# Tuning a nanobody against a bacteriocin immunity protein

The nanobody covers a helix, the loop that follows it and the start of the next helix on a bacteriocin immunity protein from Gammaproteobacteria. This surface mixes aromatic and other nonpolar side chains with several glutamates, an arginine and a lysine.

Target sequence: MSNKSILERLLIEIKKYEAAPKDRDEFAARFTSAIEALEAIPYSVLQESRDWQYRIEMEGYFNEEGFESENEVVIPKLKNWVRDLIQKYS

Starting nanobody: EVQLLESGGGLVQPGGSLRLSCAASGFAFSSSPMSWVRQAPGKGPEWVSGIFPEGDETYYAASVKGRFTISRDNSKNTLYLQMNSLRAEDTAVYYCARIRLHGGKFTFDPRGQGTLVTVSS

This is the structural model for those sequences.
Amino acid sequence: MSNKSILERLLIEIKKYEAAPKDRDEFAARFTSAIEALEAIPYSVLQESRDWQYRIEMEGYFNEEGFESENEVVIPKLKNWVRDLIQKYS
Amino acid sequence: EVQLLESGGGLVQPGGSLRLSCAASGFAFSSSPMSWVRQAPGKGPEWVSGIFPEGDETYYAASVKGRFTISRDNSKNTLYLQMNSLRAEDTAVYYCARIRLHGGKFTFDPRGQGTLVTVSS
Repeated sequence: MSNKSILERLLIEIKKYEAAPKDRDEFAARFTSAIEALEAIPYSVLQESRDWQYRIEMEGYFNEEGFESENEVVIPKLKNWVRDLIQKYS
Repeated sequence: EVQLLESGGGLVQPGGSLRLSCAASGFAFSSSPMSWVRQAPGKGPEWVSGIFPEGDETYYAASVKGRFTISRDNSKNTLYLQMNSLRAEDTAVYYCARIRLHGGKFTFDPRGQGTLVTVSS
């Protein structure tokens, strides 16, 4: 599977999660697995993906604990990051 | 050594405002999510607010949302809590804490003495 196909499929999964957030740990794991499946990418992209995994997990934790968010930005920024990867590594 | 030093507490009338500060050292503050936790006399700890490392996402307990604002200045290794429209039930010792992820669980790691906020007529 090409980098483009992997990343386009990932973007669809991110949009699904955004529309109906559930099973955050499973979503975070699928996100990380997709990035790890890419070929010929810099190590810094893998490092960034782990930072994104941490952010996804933390946002979900606060939501599950009943804290009220004032400005949830993780998923919109994640979509942009993936779009940038499609542009650079497809 | 991780150090957290809270300040800015005091005696204030209901409806008043206070700004709390937390000076941090001994860890990578700009990479750490941070929180405020409070403990009223004779009660257990209560989560107040949390903030992402970049300061771009913030969270509040329902009891304080709309009245309190958490913020951070990563260049000064400092966490803040702006408290407006204070009520008697906000009376507590306020602690800043790191949020740690360990073994798939998030925990709060307060290390300071706290700062006392008293809201009284």

Numbering runs sequentially along each chain, not by an antibody scheme, and residues belong to the binder unless marked as the target's. At the start, CDR1 and CDR3 rest on the helix bearing target Y54, M58, Y61 and F62, while CDR2 and nearby framework extend across the loop to target K77. All structures and effects here are computed predictions, judged at the interface, rather than measurements.

## 1. F52→M and Y59→A

With F52→M and Y59→A, the mutant scores below the starting design. F52 lies against target R55, M58, E59, F62 and V74, and Y59 against target E59, F62, F67 and S69. Losing both rings plausibly costs nonpolar contact, but the mutant cannot be placed reliably, so its own contacts are unknown.

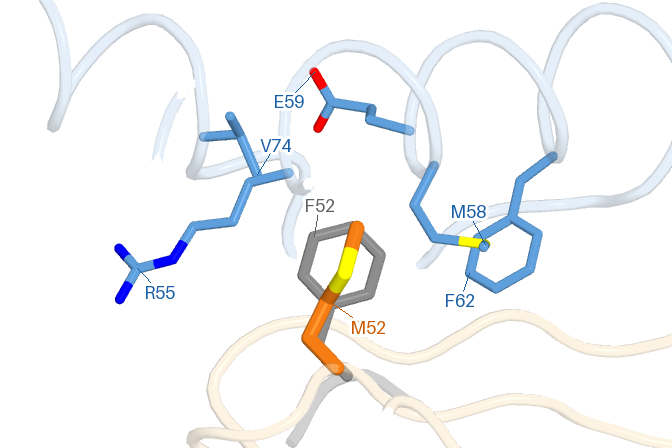
F52→M, with the old side chain in gray, the new one in orange, and target R55, M58, E59, F62 and V74 in blue. Only one of the repeated predictions is pictured each time, with dashes for its possible hydrogen bonds; the text counts only contacts that most of the models share.

## 2. L101→Y and F106→H

Computed binding goes down with L101→Y and F106→H. Both original residues touch target Y54, and F106 also reaches target E57, M58 and Y61. More polar replacements may suit this patch less well, though no dependable arrangement emerges.

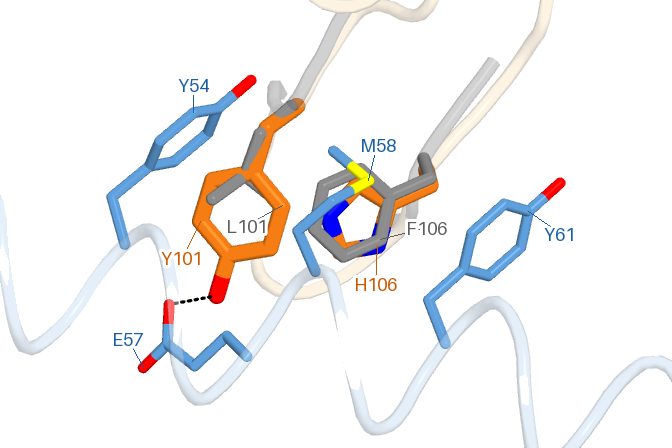
L101→Y and F106→H beside target Y54, E57, M58 and Y61.

## 3. P33→W and E57→H

Combining P33→W with E57→H is expected to hurt. P33 meets target Y54 and M58, while binder E57 hydrogen-bonds to the backbone of target V73, close to the like charges of target E59 and E72. The new contacts are uncertain, but tryptophan's bulk could outweigh any relief from repulsion.

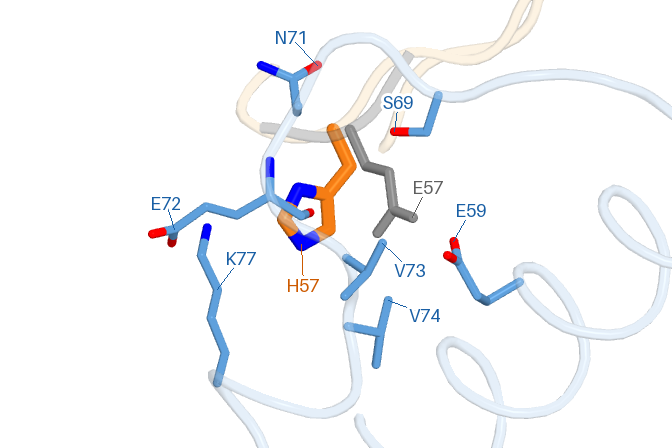
E57→H near target E59, N71, E72 and V73.

## 4. P33→Y

P33→Y alone scores above the starting design and is carried forward. Tyrosine keeps proline's partners, target Y54 and M58, and probably offers them a broader surface. Elsewhere, I99 gains contact with target M58 and L101 gains a backbone hydrogen bond to target Y54, while W47 loses touch with target Y61 and E65.

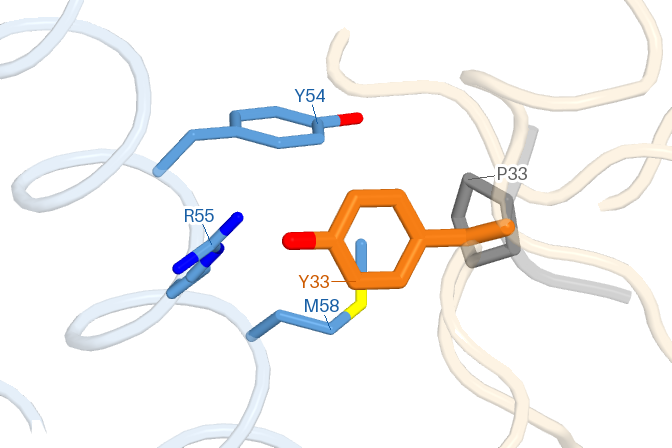
P33→Y beside target Y54, R55 and M58.

## 5. Y33→R and F52→L

The mutant with Y33→R and F52→L scores far below the best design so far. Both changes remove rings that contact target M58, and arginine brings charge to a largely nonpolar spot. That may explain the drop, although the mutant's placement is unresolved.

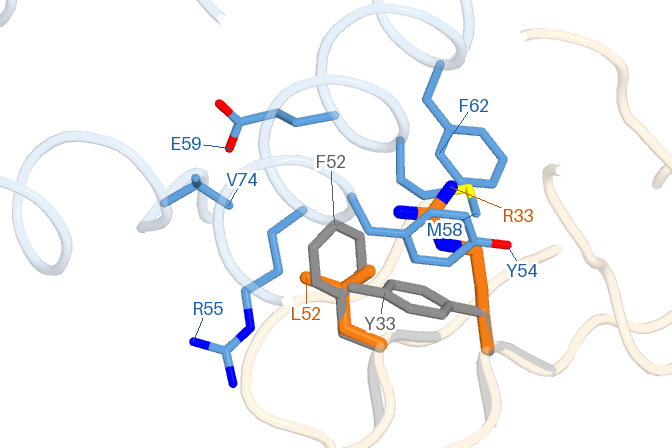
Y33→R and F52→L overlaid on the earlier design's pose, with target Y54, M58 and F62.

## 6. Y33→W and L101→F

Y33→W with L101→F is predicted to destabilize the complex greatly. Y33 and L101 both touch target Y54, so enlarging them together could crowd it. There is no trustworthy model of the complex to confirm this.

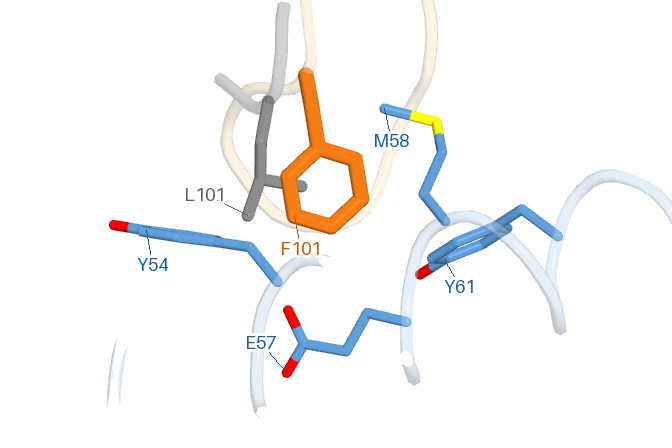
L101→F near target Y54, E57, M58 and Y61.

## 7. Y33→Q and R100→I

Computed binding falls sharply with Y33→Q and R100→I. R100 only grazes target Y54, whereas Y33 rests on target Y54 and M58. The lost ring is a natural suspect, but neither change is isolated and the new contacts are unclear.

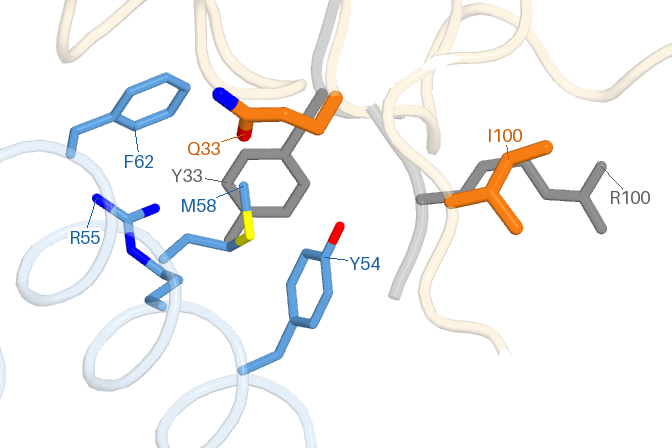
Y33→Q and R100→I with target Y54, R55, M58 and F62.

## 8. E57→K and F106→H

E57→K plus F106→H is expected to hurt badly. Lysine might seem a good partner for nearby target E59, yet the mutant finds no convincing fit. The hydrogen bond from E57 to target V73 is at risk, as is F106's nonpolar contact with target M58 and Y61.

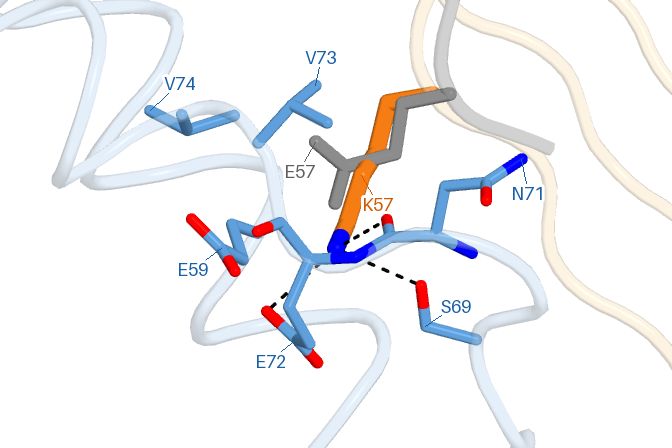
E57→K near target E59, N71, E72 and V73.

## 9. D56→H and F106→P

With D56→H and F106→P, the mutant scores far below the best design so far. Histidine removes the negative charge that pairs with target K77, and proline removes the aromatic ring beside target M58 and Y61. Where the new side chains settle is uncertain.

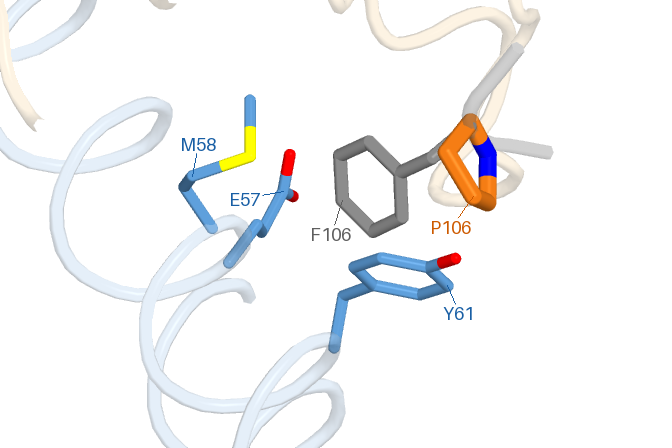
F106→P beside target E57, M58 and Y61.

## 10. E57→I and F108→L

E57→I and F108→L together send computed binding steeply down. Isoleucine cannot make glutamate's hydrogen bond to target V73. F108 has no consistent target contact, though it could support the shape of CDR3. With no reliable placement, the contacts cannot say which change matters.

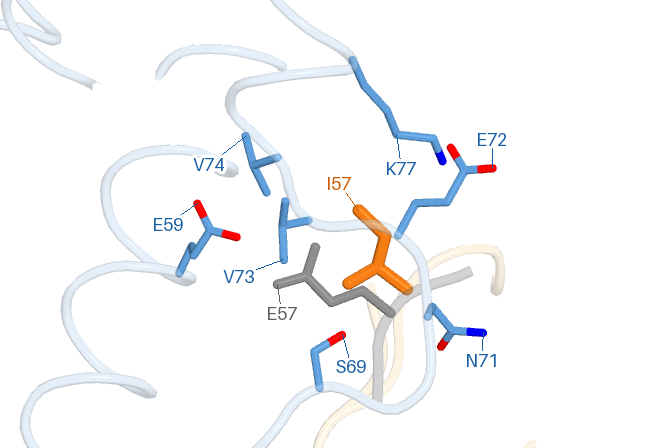
E57→I near target E72, V73, V74 and K77.

## 11. E57→D and F106→K

Pairing E57→D with F106→K is predicted to be strongly destabilizing. Aspartate keeps the negative charge near target E59 but may fall short of target V73, while lysine puts charge beside target M58 and Y61. Both explanations are tentative because the bound geometry is unresolved.

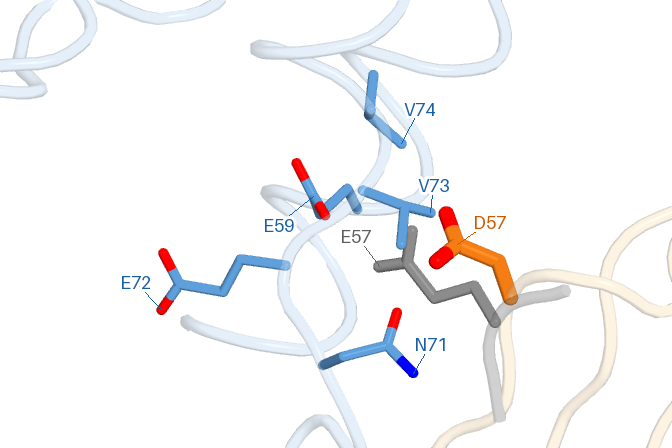
E57→D near target E59, N71, E72 and V73.

## 12. A28→T and F106→P

A28→T with F106→P scores about level with the best design so far and is not kept. Position 28 makes no lasting target contact either way, and P106 retains target Y61 while losing target M58. The ring at 106 thus looks dispensable, which points toward D56→H as the problem in mutant 9.

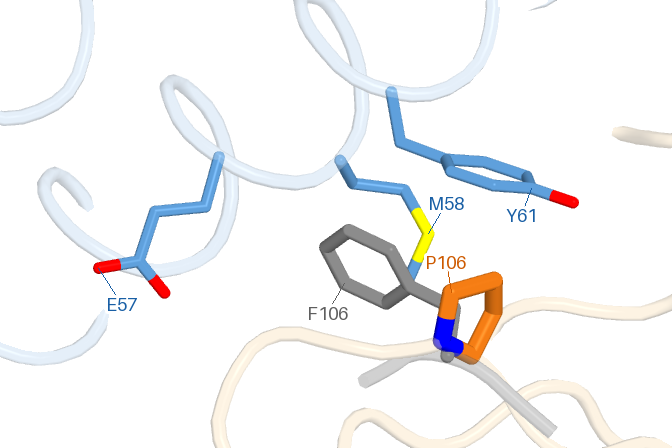
F106→P with target E57, M58 and Y61.

## 13. T58→D and Y59→R

T58→D and Y59→R are expected to hurt considerably. T58 pairs backbone to backbone with target E70, and Y59 lies against target F62, F67 and S69. The mutant has no clear docking position; perhaps the acidic loop repels aspartate, or arginine fits the aromatic patch poorly.

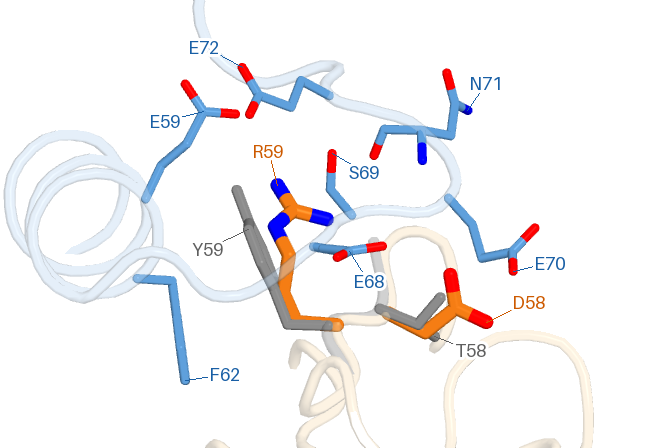
T58→D and Y59→R overlaid on the earlier design's pose, with target F62, E68, S69 and E70.

## 14. E54→K and D56→L

Computed binding goes far down with E54→K and D56→L. The original acids form salt bridges with target R55 and K77, respectively. Although the new contacts are unknown, neither replacement can keep its bridge, and lysine may repel target R55.

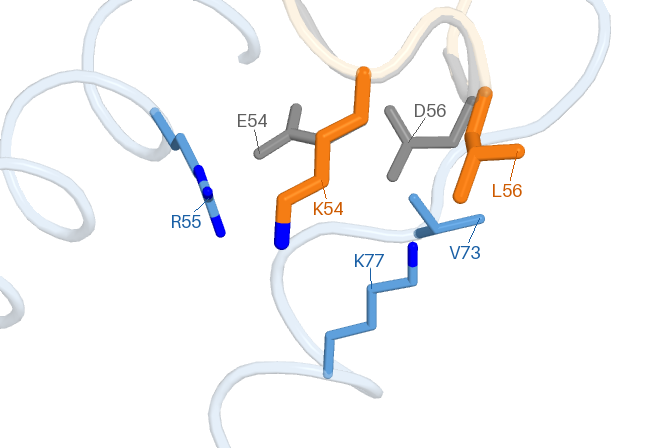
E54→K and D56→L overlaid on the earlier design's pose, with target R55, V73 and K77.

## 15. F52→E and L101→F

The F52→E, L101→F mutant scores far below the best design so far. Glutamate would sit among nonpolar target M58, F62 and V74, near acidic target E59, which is probably costly. Phenylalanine may also disturb the contact with target Y54, but the prediction is too uncertain to tell.

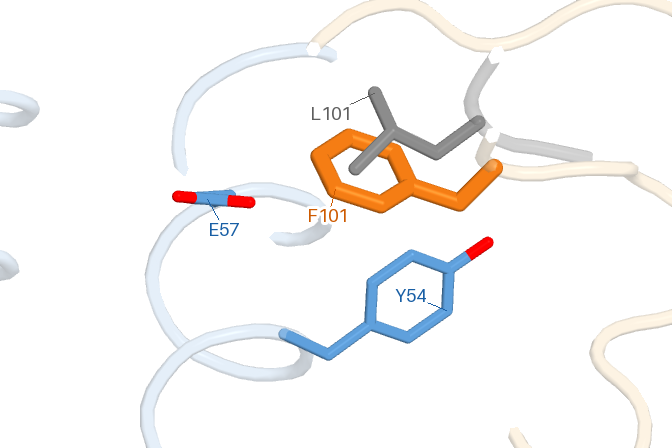
L101→F overlaid on the earlier design's pose, with target Y54 and E57.

## 16. D56→Q and T58→N

D56→Q with T58→N is predicted to destabilize the complex severely, and no credible arrangement appears. Asparagine could in principle keep the backbone bond to target E70, but neutral glutamine cannot keep the salt bridge to target K77. This again suggests that D56's charge matters.

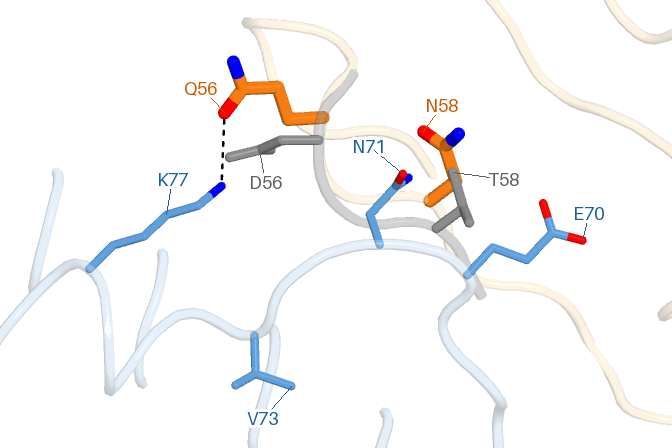
D56→Q and T58→N near target E70, N71, V73 and K77.

## 17. G50→P and E57→I

Computed binding goes far up with G50→P and E57→I, and both are carried forward. Where glycine makes no lasting contact, P50 meets target F62 and F67. I57 gives up the hydrogen bond to target V73, sheds the like charge near target E59, and nestles against target E72, V73, V74 and K77.

Nearby, Y59 gains a hydrogen bond to target E59 and A61 reaches target F67, while K65 loses its hydrogen bond to target S69. Added nonpolar contact and less repulsion probably contribute. Since E57→I also appears in mutant 10, its value apparently depends on the accompanying change.

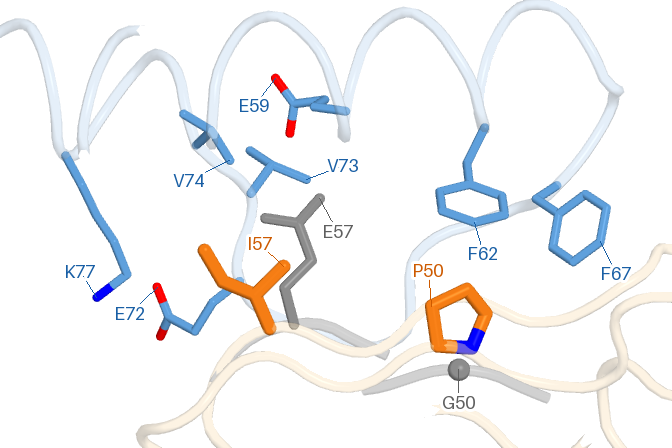
G50→P and E57→I with target F62, F67, E72, V73, V74 and K77.

## 18. Y59→L and F106→A

Y59→L with F106→A scores above the best design so far and is kept. L59 touches target F67 and E68, giving up tyrosine's contacts with target E59, F62 and S69. A106 keeps target Y61 and gains target F62, but leaves target Y54, E57 and M58.

Meanwhile, K65 recovers its hydrogen bond to target S69, and L101 its backbone bond to target Y54. The smaller side chains may let their neighbors settle closer, though neither change can be credited alone.

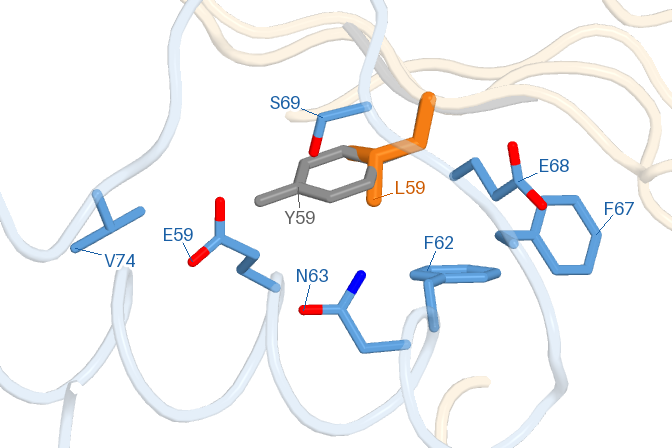
Y59→L near target E59, F62, F67, E68 and S69.

## What this target wants from a binder

The best design overall is mutant 18, which carries P33→Y, G50→P, E57→I, Y59→L and F106→A. It scores far above the start and has a confidently predicted interface.

Final nanobody: EVQLLESGGGLVQPGGSLRLSCAASGFAFSSSYMSWVRQAPGKGPEWVSPIFPEGDITLYAASVKGRFTISRDNSKNTLYLQMNSLRAEDTAVYYCARIRLHGGKATFDPRGQGTLVTVSS

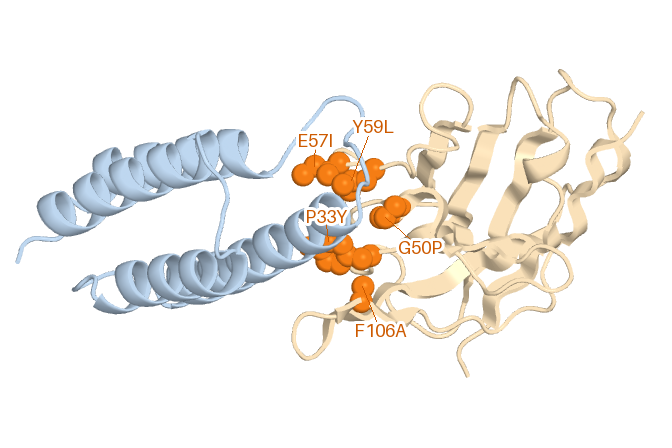
The final complex, with the target in pale blue, the binder in pale orange and the side chains that differ from the start as orange spheres.

The predictions favor well-fitted nonpolar cover: tyrosine at 33 and leucine at 101 on target Y54 and M58, phenylalanine at 52 on target M58 and V74, and W47 with proline at 50 on target F62 and F67. Alongside that proline, they favor isoleucine at 57 by target V73 and V74. Positions 59 and 106 need not be aromatic, and do better as a leucine and alanine pair.

Around this core, the favored designs keep acids at 54 and 56 for target R55 and K77, backbone bonds from T58 and Y60 to target E70 and E68, and K65's salt bridge to target E68. The predictions argue against removing those acids, adding charge at 33, 52, 59 or 106, and using tryptophan at 33 or aromatic rings at 101. Those cautions all come from paired changes, so each is tentative for any single position.